# Redesigning a minibinder for a bacterial response regulator

The target was a bacterial response regulator receiver protein.

Target sequence: MTKKLHEPLLVVEDSNEDFRMLQRLMRLMSVQNPIHRCTNGDEVLEFLYQQGSDAHSKGENLPNSKVALRPSVILLDLNLPGIDGRDILDRLKQDKSFKEIPIVVFTTSSNPKDIELCYQKGANGYLVKPMDAQELKKTIQAFVDYWLDANMPPVLD

Starting binder sequence: GLSEEEVEELIEDLVERAQEYLEYLQENGDDEDFEVDAEEVEEFLEDVSDKADEIEELIKDDEESKDLAEELDEGMVPYLMGIRNFLRRNR

Backbone model:
């Protein structure tokens, strides 16, 4: 089995300080994946459609080029300006081109209705942002260990 | 350039600044006359984060400074998180 090619982690987060804190933790954990940040739904769609459109318009159907252009996982905050992160989740999971990309929600809400709705819309995980720094480090370490290191996303034709 | 000792002092000073500001916010946050200017808290948080990033850039290519980069990130995270949590609770 070939090693991962360090596909991008897509982080959807509008708070500069929350994103910077995530970067610091991932540096501490020696994450090798490129991190691409989006701050709203339009940026997410632009990033994902640009990669898919370029590959399709060129007529290339190489598994490596598709894998190299797609994020291995999306870390999604629900609290975004302008558009609800749950609507982003729904749109991506209804799109044949993107529904197989794992989406892990990472948000402050522990409301059971929010958790239930996200899983109904196809979320692959739901992480509540801890208030405690050691718990945050533990949570991000678990995310890294599974989604970036252990998990192998499906290979598409 | 800065020596390893000078970089370590910059790190310690920055961490201390963040710690003291968080302590200030926590000590005054329960006072009913204390009004938090959210923009001032956000500006402080951005300033110390920018300075931390500047230190990271200063040492990013020096493998012998890897321990300093880890010291910076481990030292800053609790205080940055505390200040951010305070801002979130008091908006």
């Amino acid at each position: 089995m070939t090693k991962k090619l360090h596909e991008p982690l897509l982080v959807v987060e509008d708070s500069n300080e929350d994103f910077r804190m995530l970067q610091r933790l991932m540096r501490l954990m020696s994450v090798q994946n490129p991190i691409h940040r989006c701050t709203n739904g339009d940026e997410v769609l632009e990033f994902l459609y640009q990669q898919g459109s370029d590959a399709h318009s060129k007529g290339e159907n190489l598994p490596n080029s598709k894998v190299a252009l797609r994020p291995s996982v999306i870390l999604l905050d629900l609290n975004l300006p302008g558009i609800d992160g749950r609507d982003i989740l729904d749109r991506l999971k209804q799109d044949k081109s993107f529904k197989e990309i794992p989406i892990v929600v990472f948000t402050t809400s522990s409301n059971p209705k929010d958790i239930e709705l996200c899983y109904q819309k196809g979320a692959n995980g739901y992480l509540v942002k801890p208030m405690d720094a050691q718990e945050l480090k533990k949570t991000i370490q678990a995310f890294v260990d599974y989604w970036l290191d252990a998990n192998m996303p499906p290979v598409l034709d | 350039g800065l020596s390893e000792e000078e970089v370590e002092e910059l790190i310690e000073d920055l961490v201390e600044r963040a710690q003291e500001y968080l302590e200030y916010l926590q000590e005054n946050g329960d006072d009913e006359d204390f009004e938090v200017d959210a923009e001032e808290v956000e500006e402080f948080l951005e300033d110390v984060s920018d300075k931390a990033d500047e230190i990271e850039e200063l040492i990013k290519d020096d493998e012998e400074s890897k321990d300093l980069a880890e010291e910076l990130d481990e030292g800053m995270v609790p205080y940055l998180m505390g200040i951010r949590n305070f801002l979130r609770r008091n908006r």

All structures and binding outcomes here are computed predictions, with no measurements behind them.

## The middle of binder helix 3

Round 1 tried Val77Ile, at a valine that rested against the target's Met21, Arg24 and Leu25. The modeled complex suggested tighter binding than the starting design had, and this variant became the working design. Isoleucine kept the same partners, and its extra carbon probably filled the space among them better. Binder Arg88 also gained a salt bridge to target Asp18.

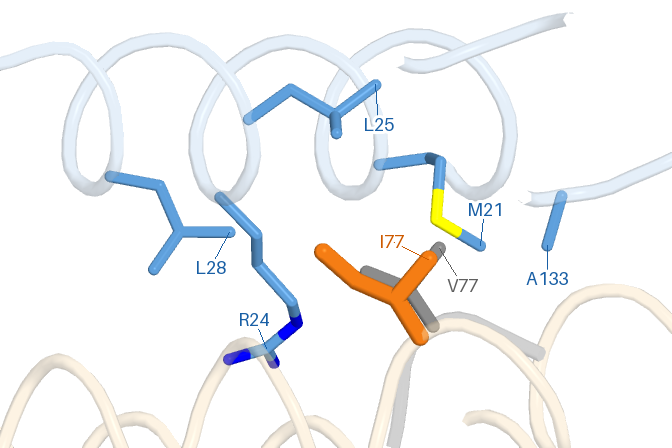
Val77Ile, with the old side chain in gray, the new one in orange, and target Met21, Arg24, Leu25, Leu28 and Ala133 in blue. Only one of the repeated predictions is pictured each time, with dashes for its possible hydrogen bonds; the text counts only contacts that most of the models share.

Round 2 made Ala69Phe, where alanine had no lasting contact with the target. The prediction was that binding went sharply down. The ring only grazed target Arg27, while binder Asp53, Asp73 and Met81 each lost contacts, so its bulk may have unsettled the interface.

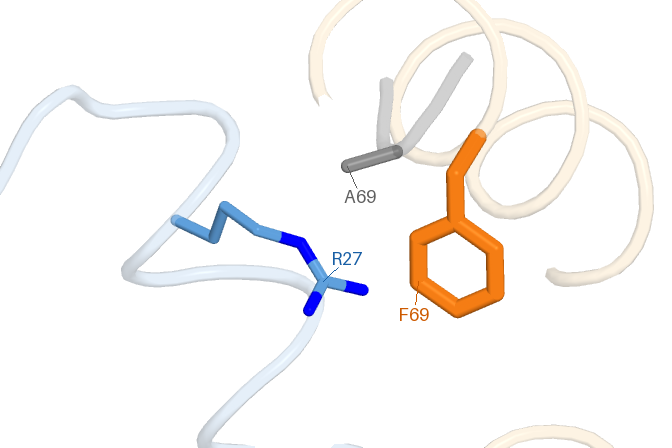
Ala69Phe beside target Arg27, with the old binder overlaid on the new pose.

Round 3, Glu74Pro, replaced a glutamate that lay against target Leu28 and paired with target Lys137. Its predicted effect was to weaken binding greatly, and the binder could no longer be placed reliably. Proline lacks the backbone NH that helical hydrogen bonding needs, so it likely distorted helix 3 besides removing the charge.

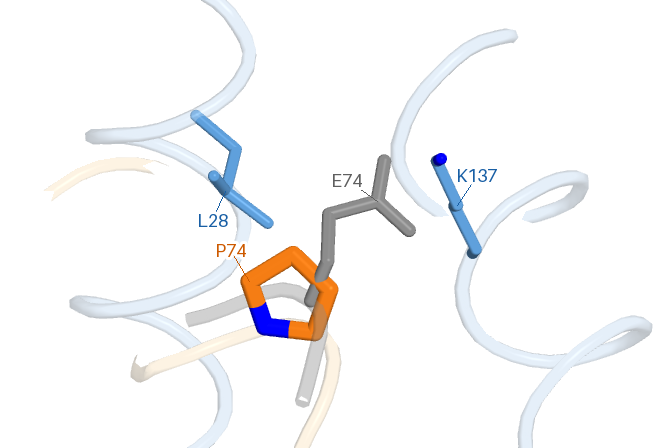
Glu74Pro with target Leu28 and Lys137.

Round 4 tested Asp73Ala. The aspartate formed salt bridges with target Arg24 and Arg27 and leaned on Arg24 and Leu28. The substitution rendered the binder far less potent in the model. Alanine merely brushed Arg24 and Leu28, and new packing elsewhere apparently could not replace the charge pairing.

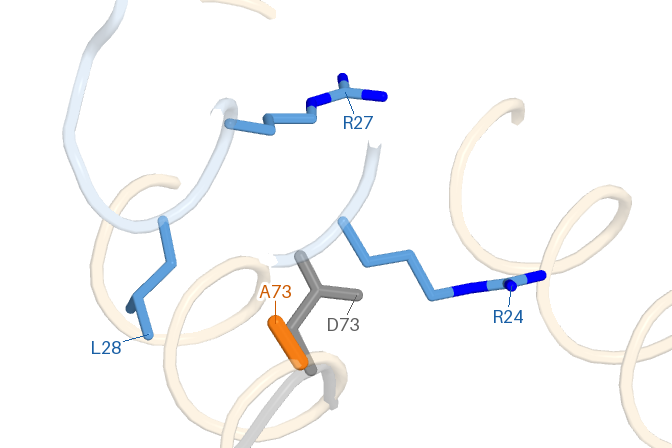
Asp73Ala with target Arg24, Arg27 and Leu28.

## Helix 2 and the rim of the interface

Round 5 combined Glu46Lys/Asp53Asn/Glu56Asp/Lys66Arg. Binder Asp53 had bridged to target Arg20 and Arg24, and Glu56 to Arg27, while Glu46 and Lys66 only skimmed target Arg20 and Ser30, respectively. If these substitutions were made, binding would be expected to suffer badly. Asn53 offered just a hydrogen bond to Arg24, Asp56 kept its bridge, Lys46 grazed target Glu17, and Arg66 found no stable partner. Shedding negative charge opposite arginines was a plausible cause, though no substitution was isolated.

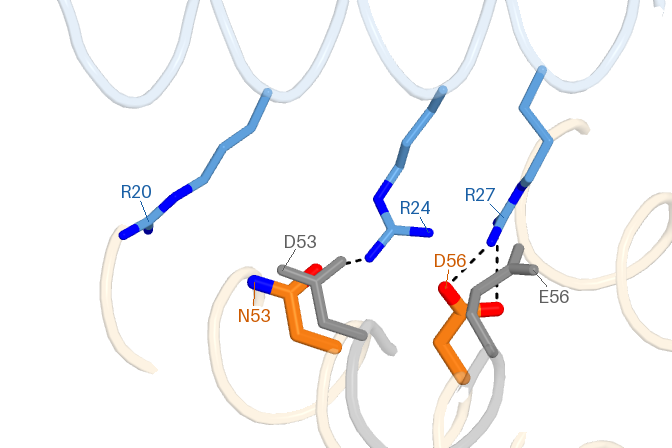
Asp53Asn/Glu56Asp with target Arg20, Arg24 and Arg27.

Round 6 tried Glu56Asp/Met81Leu/Asn85Ser/Arg88Asn. Binder Met81 nestled among target Met21, Met131, Asp132, Ala133 and Leu136, and binder Asn85 touched Met131 and hydrogen-bonded to its backbone. Glu56 and Arg88 paired with target Arg27 and Asp18, respectively. For this variant, predicted affinity declined steeply.

Asp56 reached Arg24 as well as Arg27, but Leu81 lost Met131 and Asp132, Ser85 kept only the hydrogen bond, and Asn88 let go of the target. A looser hold on the Met131 loop and on Asp18 may have shared the blame.

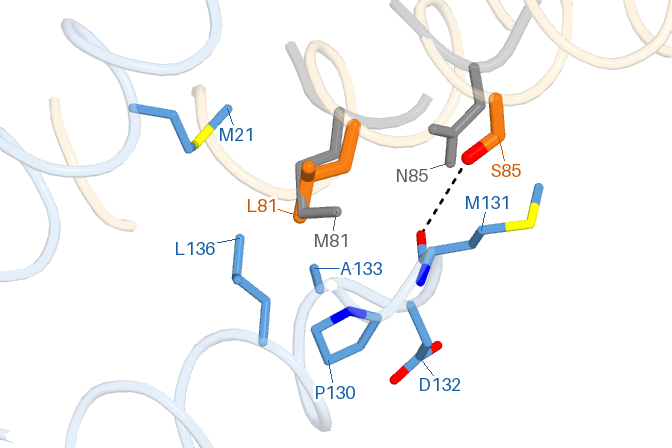
Met81Leu/Asn85Ser with target Met21, Pro130, Met131, Asp132, Ala133 and Leu136.

Round 7, Asp53Trp, changed only the aspartate that bridged to target Arg20 and Arg24. The modeled complex pointed to much looser binding than the working design's. Tryptophan scarcely reached target Gln23, and binder Glu74 lost its bridge to Lys137. The large ring seemingly offered little in exchange for the acid's charge.

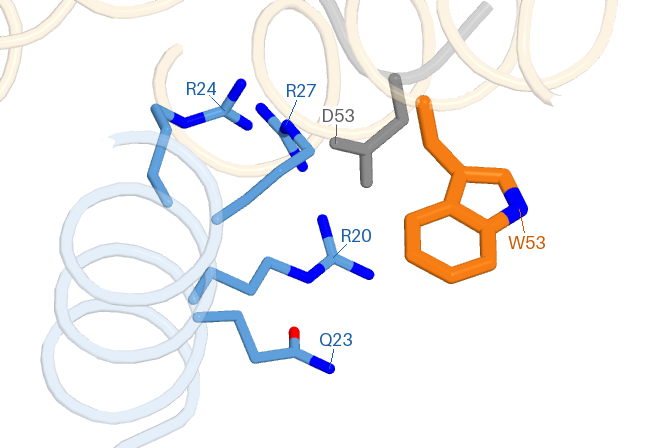
Asp53Trp with target Arg20, Gln23, Arg24 and Arg27.

Round 8 made Lys66Asn, at a lysine in faint contact with target Ser30. The computed call was that binding went far down. Asparagine made no persistent contact, and so small a change in contacts did not explain so large a drop.

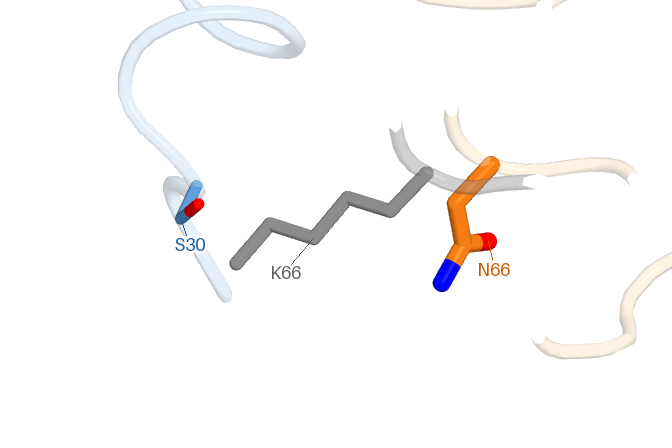
Lys66Asn with target Ser30.

Round 9 combined Leu45Lys/Ser49Glu/Leu80Lys/Arg84Asp. In that order, the old residues lay against target Glu17, Arg20 and Arg24 and formed a salt bridge with target Asp18. What the set did to predicted binding was weaken it severely. No dependable binding geometry emerged, so the new contacts were unknown. Putting an acid opposite Asp18 and swapping leucines for charged residues could each have contributed.

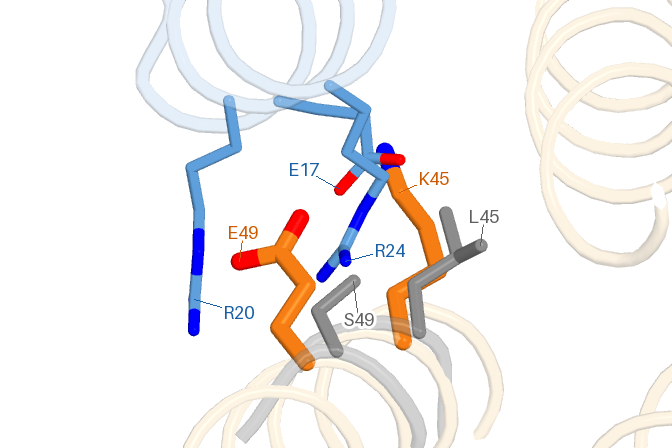
Leu45Lys/Ser49Glu with target Glu17, Arg20 and Arg24, the variant overlaid on the earlier design's pose.

## The target's Met131 loop and arginine-rich helix

Round 10 tried Met81His on a working design that still carried only Val77Ile. The methionine touched target Met21, Met131, Asp132, Ala133 and Leu136. The substitution made the binder more potent in the prediction and was carried forward. Histidine stayed against Ala133 and Leu136 and hydrogen-bonded to the backbone of target Pro130 and Met131. Loops often leave backbone groups available, and satisfying them probably outweighed the lost packing.

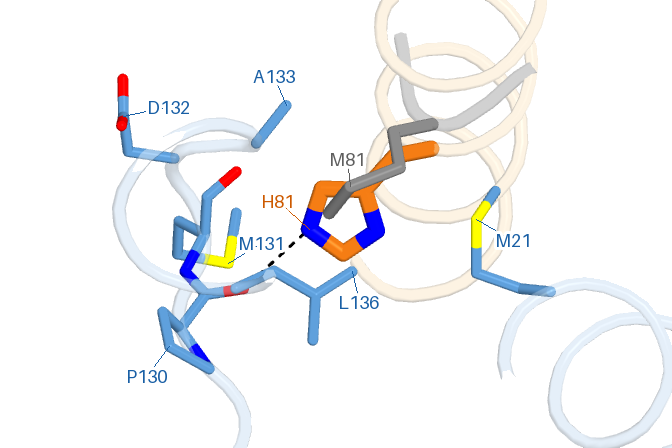
Met81His with target Met21, Pro130, Met131, Asp132, Ala133 and Leu136.

Round 11, Asp73Ile, revisited the acid that paired with target Arg24 and Arg27 and touched Leu28. Were it made, binding would probably be heavily compromised, according to the model. Isoleucine contacted only Arg24, which in turn lost its contacts with binder Ser49, Ile77 and Leu80. Together with the alanine result, this suggested that position 73 needed charge more than nonpolar bulk.

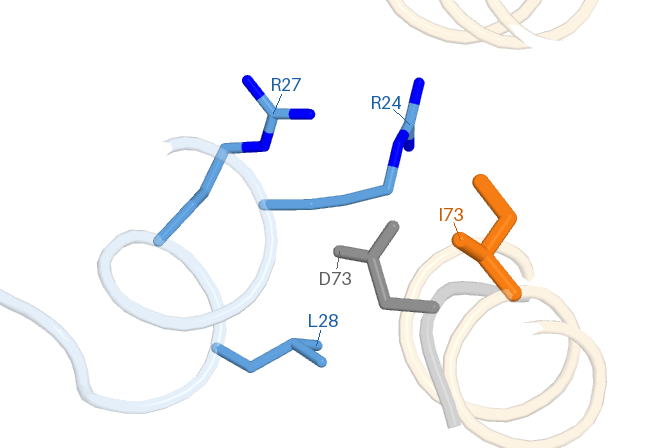
Asp73Ile with target Arg24, Arg27 and Leu28.

Round 12 tested Asp53Glu/Glu56Asp/Ile77Glu/Arg84Tyr. Between them, the binder's acids bridged to target Arg20, Arg24 and Arg27. Ile77 sat on target Met21, Arg24 and Leu25, and Arg84 bonded to target Ser15 and Asp18. The variant's computed affinity fell a long way.

The binder shifted, and both acids lost Arg24. Glu77 left its mostly nonpolar patch for target Lys137, while Tyr84 spread across target Glu17, Asp18, Met21, Ala133 and Leu136, with a hydrogen bond replacing the Asp18 salt bridge. Charging position 77 may have been costly, but its effect could not be separated from the others.

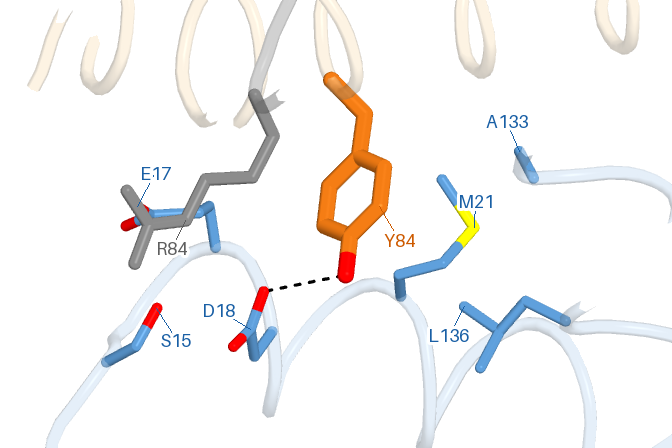
Arg84Tyr with target Ser15, Glu17, Asp18, Met21, Ala133 and Leu136.

## Around target Glu17 and Met21

Round 13 made Leu80Phe, at a leucine resting on target Arg24. The modeled complex indicated greatly loosened binding. Phenylalanine settled on target Glu17 and Met21 instead, while binder Ser49 lost its backbone hydrogen bond to Arg24 and binder Arg89 lost touch with target Met131. The ring may have fitted this space poorly.

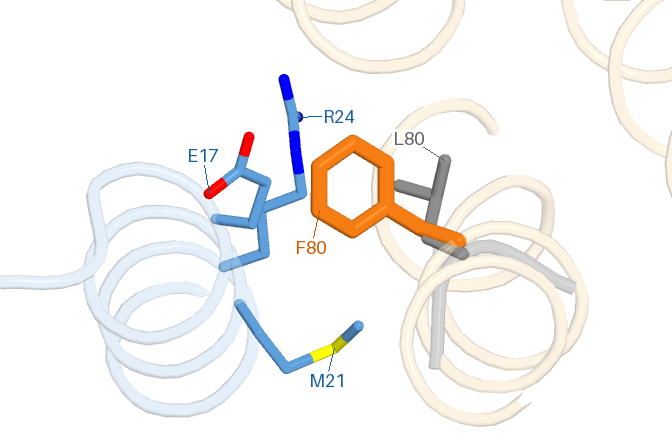
Leu80Phe with target Glu17, Met21 and Arg24.

Round 14 tried Leu80Ile at the same neighbor of target Arg24. Here the predicted call was that binding went steeply down. Isoleucine touched Met21 in place of Arg24, and binder Arg89 again parted from Met131. Since these side chains are isomers, leucine's shape seemed to matter, beyond its size.

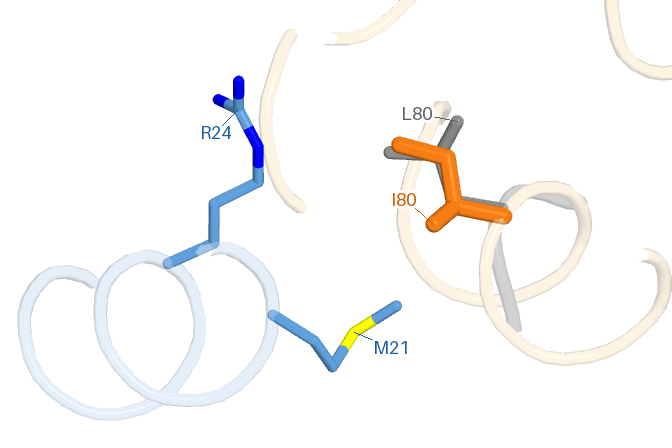
Leu80Ile with target Met21 and Arg24.

Round 15 combined Asp30Glu/Leu45Ala/Ser49Asp/His81Met. Asp30, in a binder loop, had no regular partner on the target. Leu45 lay on target Glu17, and Ser49 touched target Arg20 and hydrogen-bonded to Glu17 and, through its backbone, Arg24. His81 held the target's Pro130 and Met131 backbone and touched Ala133 and Leu136. The predicted effect was to strengthen binding, and this became the working design.

Asp49 formed a salt bridge with Arg20, Met81 regained its earlier packing, Ala45 only brushed Glu17, and Glu30 stayed unengaged. Binder Met76 and Leu80 gained packing, although binder Asp50 lost its bridge to Arg20, Asp53 its bridge to Arg24, and Ile77 its contact with Met21. The new acid plausibly helped, but the gain belonged to the whole set and did not show that methionine beat histidine.

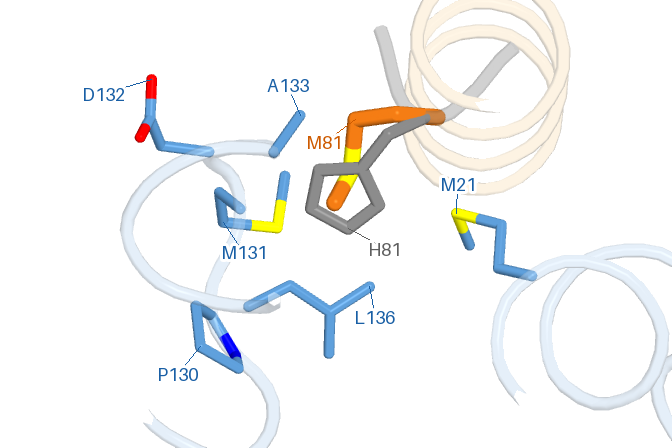
His81Met with target Met21, Pro130, Met131, Asp132, Ala133 and Leu136.

## The whole interface

The round 15 design was the best overall, with far better predicted binding than the start. It carried Asp30Glu/Leu45Ala/Ser49Asp/Val77Ile, with position 81 back at methionine, and its interface was modeled with confidence.

Final binder sequence: GLSEEEVEELIEDLVERAQEYLEYLQENGEDEDFEVDAEEVEEFAEDVDDKADEIEELIKDDEESKDLAEELDEGMIPYLMGIRNFLRRNR

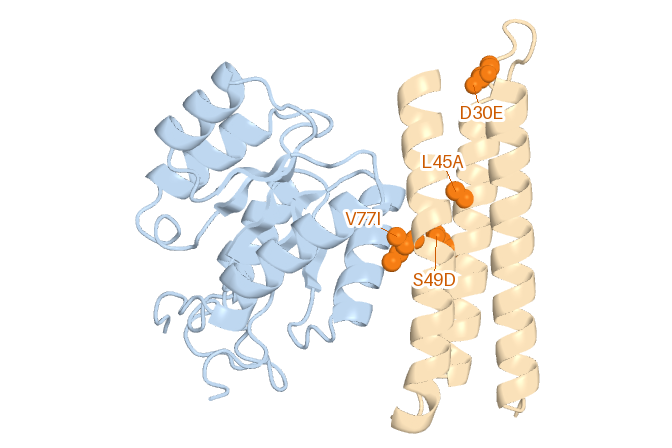
The final complex, with the target in pale blue, the binder in pale orange, and side chains that differ from the start as orange spheres.

The predictions favored a binder that met target Arg20, Arg24 and Arg27 with acids. Single substitutions made the clearest case for Asp53 and Asp73, which were joined in the best design by Asp49 and Glu56. Beside them, the predictions favored well-fitted aliphatic side chains: Ile77 against target Arg24 and Leu25, and leucine rather than phenylalanine or isoleucine at binder position 80.

At the target's Met131 loop, the favored designs used position 81 either for histidine's hydrogen bonds or for methionine's broad packing. They also kept binder Asn85 on that loop's backbone and Arg84 paired with target Asp18, though neither was tested alone. The changes to avoid, as predicted, were stripping the charge from positions 53 or 73, putting proline at 74 or a bulky ring at 69, and, for unclear reasons, trading Lys66 for asparagine.